The binder, a nanobody, covered a surface of strands and adjoining loops on a DUF3421 domain-containing protein from Araneoidea, where acidic residues lay beside aromatic and aliphatic side chains.

Target sequence: MANARRIDPPCSPPDCPWVSMTSSSPKPKNAVYFNGKLHGDEAYIGRVYDDGCYLVGTAIPSKKKCIYLNKRLEIKSTDTYDILTCDCGNPLDFLPMGLDSNLLFVAGGDEDDCLYCSRVVDGENTYYGWADKAINTVYIPRESSVGPNKLKRDFCITDP

Starting nanobody: ELQLVESGGGLVQAGGSLTVSCAASGFPVSNYNMGWSRQAPGKERELVAYIPKWGATIYEDTVKGRFTISRDNAKNTLYLQMNSLKPEDTAMYYCARYSNLPGGKSYWGQGTQVTVSG

Co-folded model of the target and the binder:
Amino acid sequence: MANARRIDPPCSPPDCPWVSMTSSSPKPKNAVYFNGKLHGDEAYIGRVYDDGCYLVGTAIPSKKKCIYLNKRLEIKSTDTYDILTCDCGNPLDFLPMGLDSNLLFVAGGDEDDCLYCSRVVDGENTYYGWADKAINTVYIPRESSVGPNKLKRDFCITDP
Amino acid sequence: ELQLVESGGGLVQAGGSLTVSCAASGFPVSNYNMGWSRQAPGKERELVAYIPKWGATIYEDTVKGRFTISRDNAKNTLYLQMNSLKPEDTAMYYCARYSNLPGGKSYWGQGTQVTVSG
């Protein structure tokens, strides 16, 4: 049996563009997906421009929205957001918080400082949010009497 | 040049109050993540209070309700008001500007000593 397979070009370091979404936008086929769900819907990494800053949130394209925690720690929802995509496989991963890494994926902030992408899994629910690495703190759009600091919290990294 | 200069430390009786200040130069305190940390002899430096550019003010659990961090943009100064002081609050108190930039570094002052006698 011939073992002929096309040799794909090697993937460059990740080019994971953000794609603008509105209520009429179909989910991009190359949206980055880690098999997460939020209340039964597929959950994706999103971001929202809010008050001068990009904030990571949980995109739910099946519901045509992204939910996020704003700068005042209020849960917000919007149909105008960006969804993270990648054209060359999924070069991203998540590692537990608490270790500095030069591989951390910068996913938000403004011109003067950065915010990072975080993931919190609570039972069958996956939340994406923003993170302040200087104090190892995550901000996710989740209502709870128990703060996310008591759950396993991961930072998004780029694979080398 | 970027500088952080702490002042206002001293000796205080248990149950008393004290305010420490951090005069900043070279940048506006309102635009950066600022905070206070402390280090007691033989212990690691620990975050006490943090006032971020984005998000809510954060306090270490043992100081919640007793300490208040604030900033005065006109004076470009960060404050830590400490009430109901206890001997275990004795430490060198450091002002810091924190960075979330990749490879970025935090800037620290020289510290101001707070000693609480019981």

Numbering is sequential along each chain and follows no antibody scheme. Nothing was measured in the laboratory: structures and outcomes alike were computed predictions. Each round mutated the baseline, the best binder design up to that point.

## Round 1: Trp54 and Pro102

Tyrosine in place of Trp54 was paired with glycine in place of Pro102. In CDR2, the tryptophan had rested against a broad target patch including Lys71, Asp113, Leu115 and Trp130; in CDR3, the proline had met target Val106. Given both mutations, the model expected greatly diminished binding. No reliable pose emerged, perhaps owing to the smaller ring, a looser loop or both.

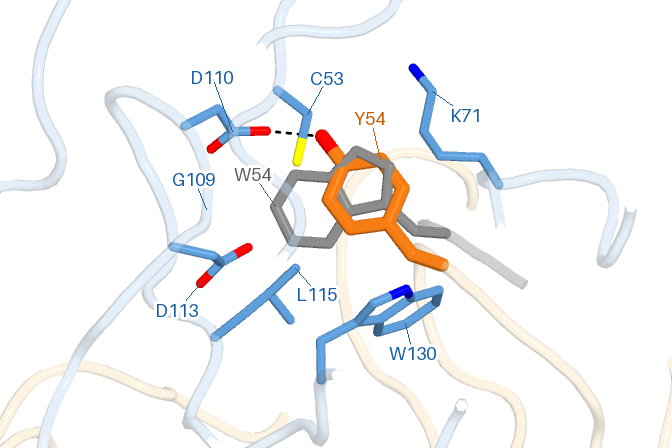
Tyrosine (orange) in place of Trp54 (gray), with target Lys71, Asp113, Leu115 and Trp130 (blue). Each close-up shows one of several predicted models, with close polar atoms joined by dashes; the text goes by what most predictions agree on, which may be fewer bonds.

## Round 2: Asn100

Histidine was tried in place of Asn100, a CDR3 residue hydrogen-bonded to target Asp132 and the backbone of target Lys133 and Ala134. It seemed that histidine left predicted affinity far lower. The binder could not be placed confidently, suggesting that a ring could not reproduce the amide's bonding geometry.

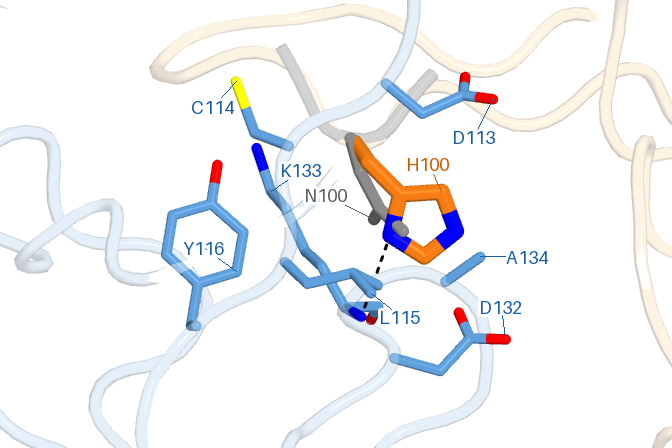
Histidine in place of Asn100, with target Asp132, Lys133 and Ala134.

## Round 3: Asn100

Tryptophan in place of Asn100 removed the same amide, which had also nestled against target Tyr116. This variant was dropped, being predicted to bind far worse. Its pose was uncertain; the indole was probably too bulky for this polar niche.

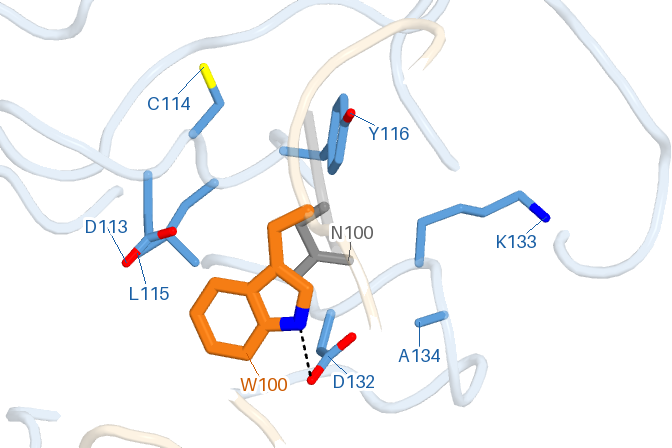
Tryptophan in place of Asn100, with target Tyr116 and Asp132.

## Round 4: Ser99

Leucine in place of Ser99 enlarged a CDR3 residue that had only grazed target Asp113, Lys133 and Ala134. This form was modelled to grip the target far less tightly. No dependable pose was available to explain why, though leucine may have crowded the loop.

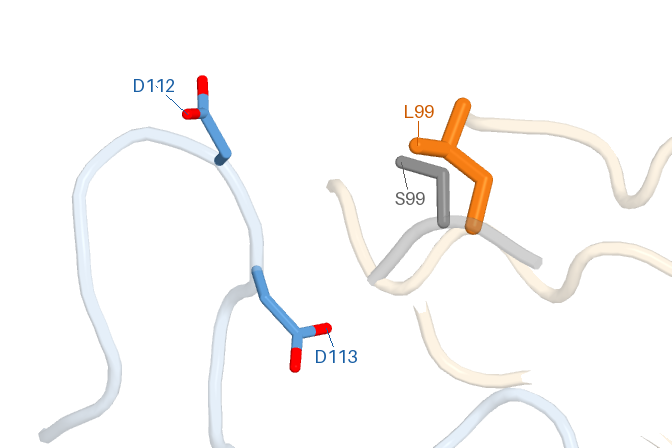
Leucine in place of Ser99, with target Asp112 and Asp113.

## Round 5: Leu101 and Gly103

CDR3 received arginine in place of Leu101 and asparagine in place of Gly103. The leucine had met target Asp113 through packing and a backbone hydrogen bond; the glycine had no steady partner. This binder was a stronger predicted hit and became the baseline.

Arg101 kept that bond, added one to the backbone of target Glu111 and lay against target Cys114, whose backbone now bonded to binder Asn100. Asn103 made no steady contact. Positive charge plausibly suited this acidic loop, although neither mutation was tested alone.

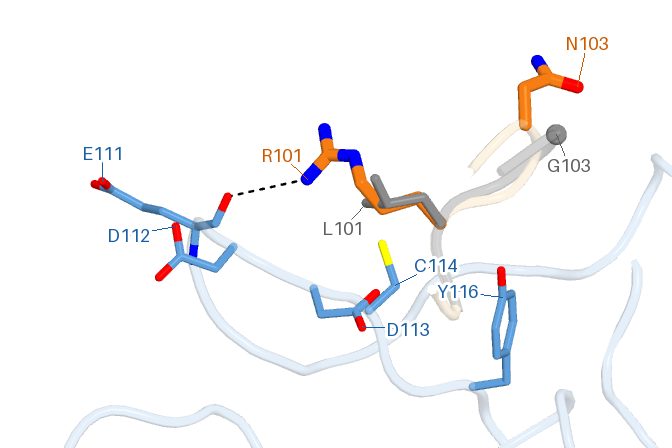
Arginine in place of Leu101 and asparagine in place of Gly103, with target Glu111, Asp113 and Cys114.

## Round 6: Ser99

Asparagine was put in place of Ser99, which now brushed only target Asp113. Relative to the baseline, it made the predicted interaction much weaker. Asn99 merely grazed target Lys133, while binder Lys53 lost its salt bridge to target Asp112. As with leucine, extra bulk may have disturbed how the loops sat.

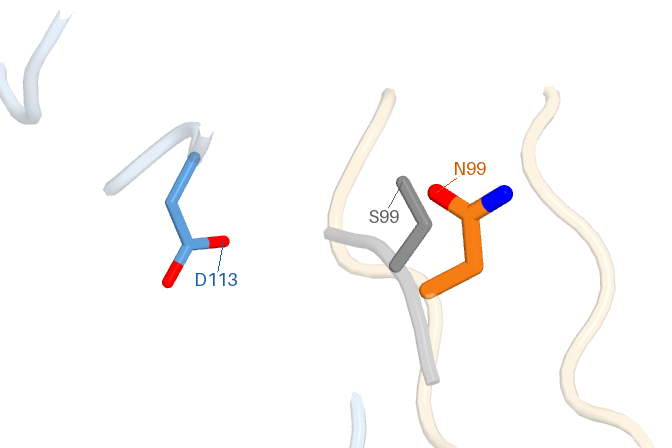
Asparagine in place of Ser99, with target Asp113.

## Round 7: Gly55

Arginine in place of Gly55 added a side chain where CDR2 had skimmed target Lys71, Leu73, Trp130 and Tyr139. Given this mutation, the model expected improved binding, and it was carried forward.

Arg55 formed salt bridges with target Asp113 and Asp132 and took over from binder Trp54 against target Leu115 and Trp130. Trp54 gained a hydrogen bond to target Asp110, and binder Ala56 one to the backbone of target Lys71. A long aliphatic stem with a charged tip apparently suited this mixed surface.

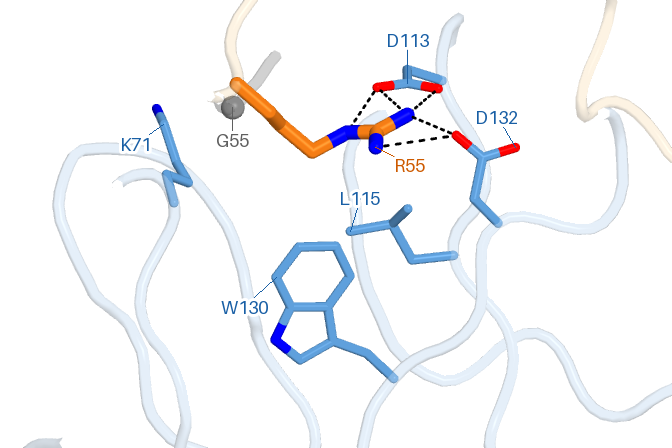
Arginine in place of Gly55, the old binder overlaid on the new pose, with target Asp113, Leu115, Trp130 and Asp132.

## Round 8: Ile58 and Tyr98

Proline in place of Ile58 accompanied tryptophan in place of Tyr98. The CDR2 isoleucine had leaned on target Tyr139, and the CDR3 tyrosine on target Ala134 and Ile135. The pair appeared to leave computed affinity far lower. Both sets of contacts vanished, and Trp98 only skirted target Asp113, so lost hydrophobic packing at either site could have been responsible.

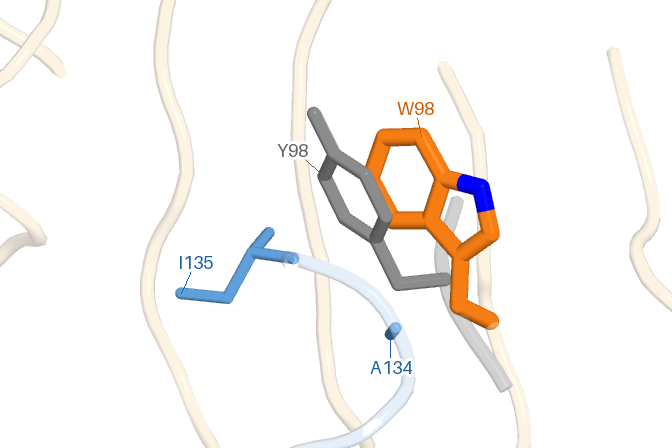
Tryptophan in place of Tyr98, with target Ala134 and Ile135.

## Round 9: Asn33 and Ala56

Serine in place of Asn33 was combined with valine in place of Ala56. The CDR1 asparagine had hydrogen-bonded to target Asp113; the alanine had contacted target Lys71, Arg72 and Leu73. The variant was set aside as a poorer predicted binder. Valine preserved alanine's contacts, whereas the shorter serine lost the hydrogen bond, a possible cause that was not isolated.

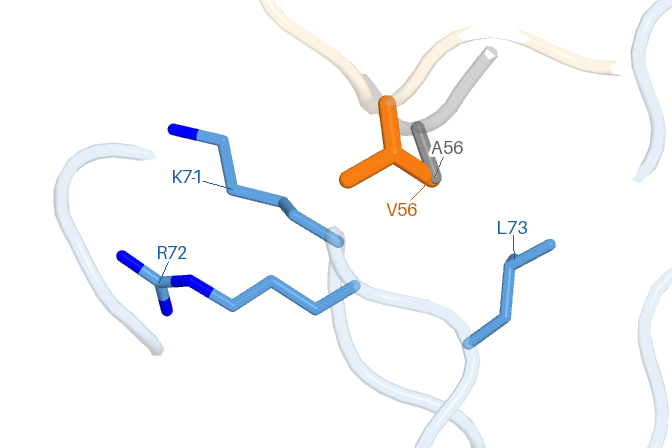
Valine in place of Ala56, with target Lys71, Arg72 and Leu73.

## Round 10: Asn33

Tyrosine in place of Asn33 exchanged that same partner of target Asp113 for an aromatic ring. This form was expected to hold the target much less tightly. The model settled on no convincing pose, possibly because the ring lacked room.

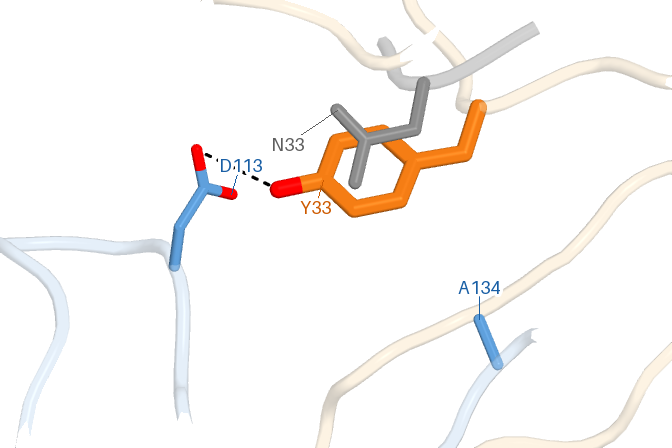
Tyrosine in place of Asn33, with target Asp113 and Ala134.

## Round 11: Trp54 and Asn100

Arginine in place of Trp54 came with valine in place of Asn100. The tryptophan had contacted target Lys71, Asp110 and Asp113, while the asparagine's partners included target Asp132, Lys133 and Ala134. This binder was a far weaker predicted hit than the baseline. Arg54 formed salt bridges with target Asp110 and Asp112, but Val100 could make no side-chain hydrogen bonds. The new charge pairs apparently could not offset the combined losses.

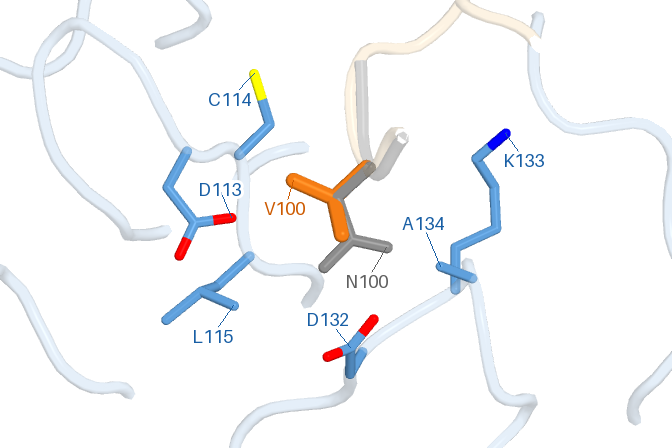
Valine in place of Asn100, with target Asp113, Cys114 and Asp132.

## Round 12: Arg55 and Asn103

Glycine returned in place of both Arg55, which had bridged target Asp113 and Asp132, and Asn103, by now hydrogen-bonded to target Asn102. Relative to the baseline, the reversions made the modelled interaction weaker. Neither glycine retained those bonds. This agreed with round 7, although position 103 may also have contributed.

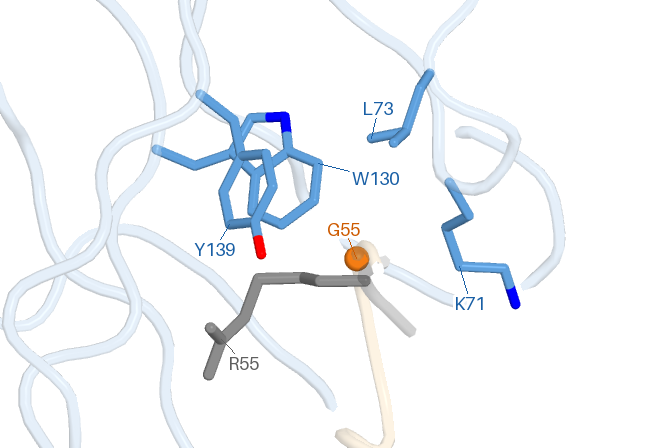
Glycine in place of Arg55, the old binder overlaid on the new pose, with target Lys71, Leu73, Trp130 and Tyr139.

## Round 13: Pro52

Tyrosine was introduced in place of Pro52, a CDR2 residue without a lasting target contact. Given this mutation, the model expected better binding, and the design became the baseline.

Tyr52 both packed against and hydrogen-bonded to target Asp132 and Tyr139. Binder Trp54 regained target Trp130 and traded its bond with target Asp110 for one with the backbone of target Lys71. These gains seemingly outweighed the bonds that binder Asn33 and Arg55 lost to target Asp113.

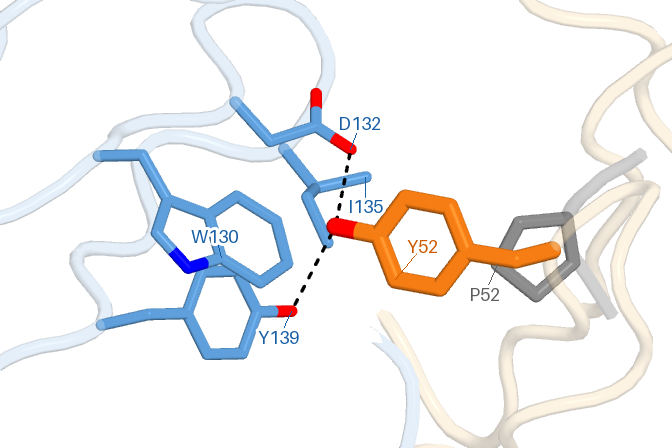
Tyrosine in place of Pro52, with target Trp130, Asp132 and Tyr139.

## Round 14: Asn100

Serine in place of Asn100 shortened the side chain that reached target Asp132, Lys133 and Ala134. It seemed to leave predicted affinity lower. Ser100 bonded instead to target Asp113 and the backbone of target Cys114. A small polar group probably fitted the niche but could not span it.

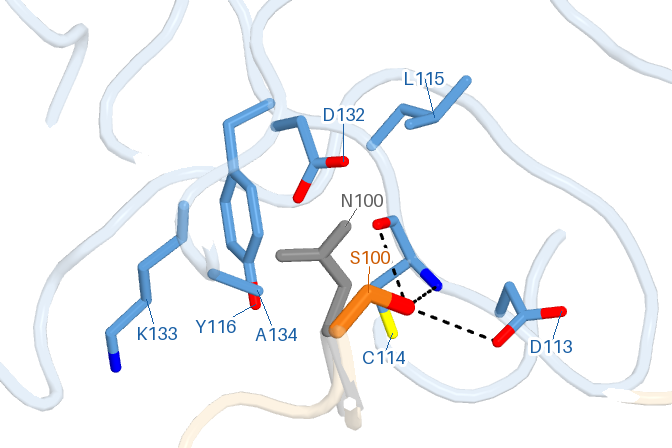
Serine in place of Asn100, with target Asp113, Cys114 and Asp132.

## Round 15: Tyr52 and Asn100

Arginine in place of Tyr52 and valine in place of Asn100 altered two residues hydrogen-bonded to target Asp132. The variant was discarded, with much worse predicted binding. No trustworthy pose remained; disrupted bonding around that aspartate was a plausible cause, but the mutations' effects could not be separated.

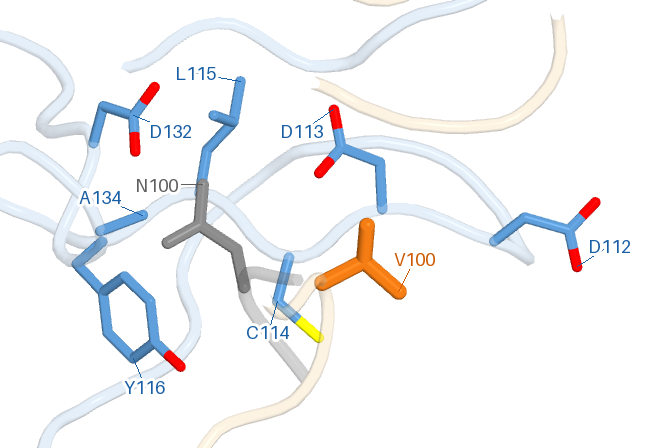
Valine in place of Asn100, with target Asp113, Tyr116 and Asp132.

## Round 16: Ile58

Leucine in place of Ile58 moved the branch point of a side chain resting on target Tyr139. This form was predicted to grip about as tightly, and the baseline kept isoleucine. Leucine made the same contact, suggesting that either aliphatic shape served.

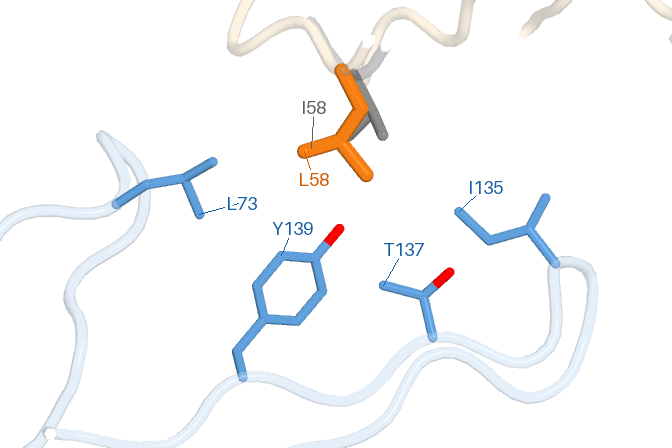
Leucine in place of Ile58, with target Ile135 and Tyr139.

## Round 17: Tyr50

Arginine was tested in place of Tyr50, a CDR2 residue that hydrogen-bonded to target Asp132 and lay against both it and target Ile135. This binder was a much weaker computed hit than the baseline. Arg50 formed a salt bridge with the aspartate and still met the isoleucine, while binder Arg101 lost its backbone bond to target Lys133. These contacts hardly explained so large a decline; the rigid ring may have mattered.

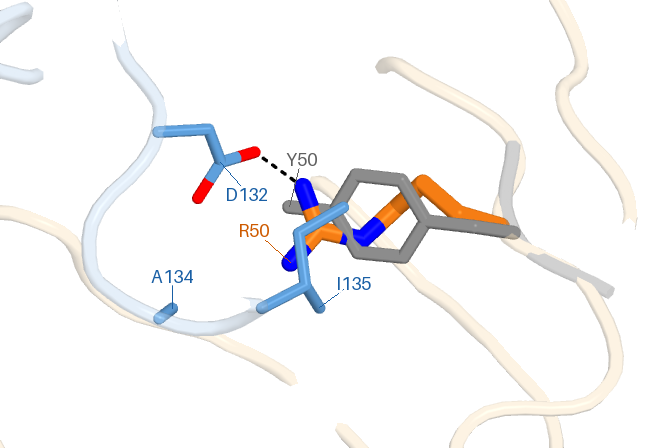
Arginine in place of Tyr50, with target Asp132, Ala134 and Ile135.

## Round 18: Tyr52 and Lys105

Phenylalanine in place of Tyr52 was joined by proline in place of Lys105. The tyrosine had bonded to target Asp132 and Tyr139, whereas the CDR3 lysine had no stable target partner. Relative to the baseline, the pair made the predicted interaction far weaker. Phe52 packed against target Trp130 and Tyr139 without hydrogen bonds, and Pro105 gained no steady contact. The missing hydroxyl, a proline-constrained CDR3 or both could have been responsible.

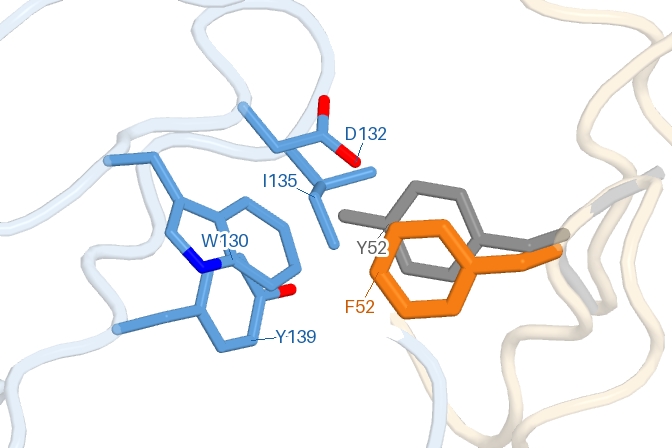
Phenylalanine in place of Tyr52, with target Trp130, Asp132 and Tyr139.

## What the predictions favored

The best design came from round 13 and was predicted, with a confident interface, to bind far better than the start. It carried tyrosine in place of Pro52, arginine in place of both Gly55 and Leu101, and asparagine in place of Gly103.

Final nanobody: ELQLVESGGGLVQAGGSLTVSCAASGFPVSNYNMGWSRQAPGKERELVAYIYKWRATIYEDTVKGRFTISRDNAKNTLYLQMNSLKPEDTAMYYCARYSNRPNGKSYWGQGTQVTVSG

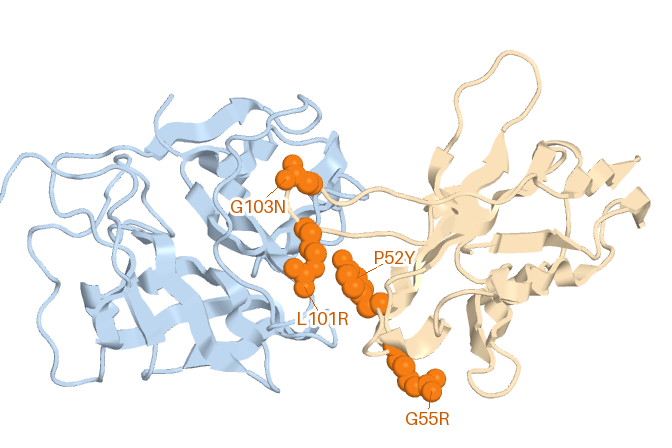
The final complex, with the target pale blue, the binder pale orange and side chains that differ from the start as orange spheres.

The predictions favored surrounding target Asp132 with neutral hydrogen-bond donors: tyrosines at binder positions 50 and 52, and asparagine at 100, whose amide also reached the target backbone. Around this center, they favored aromatic or aliphatic packing, with binder Trp54 against target Lys71 and Trp130, binder Tyr98 and framework Leu47 against target Ile135, and isoleucine or leucine at binder position 58 against target Tyr139.

Positive charge suited selected sites. Binder Lys53 paired with target Asp110, and binder Arg101 bonded along the same acidic loop. Arginine at binder position 55 helped when introduced, although it was not among the final interface's main contacts.

The mutations to avoid were replacements of binder Asn100, larger residues at binder Ser99, tyrosine in place of Asn33 and arginine in place of Tyr50. Even on this acidic surface, the predictions favored keeping well-fitted rings and amides over trading them for new salt bridges.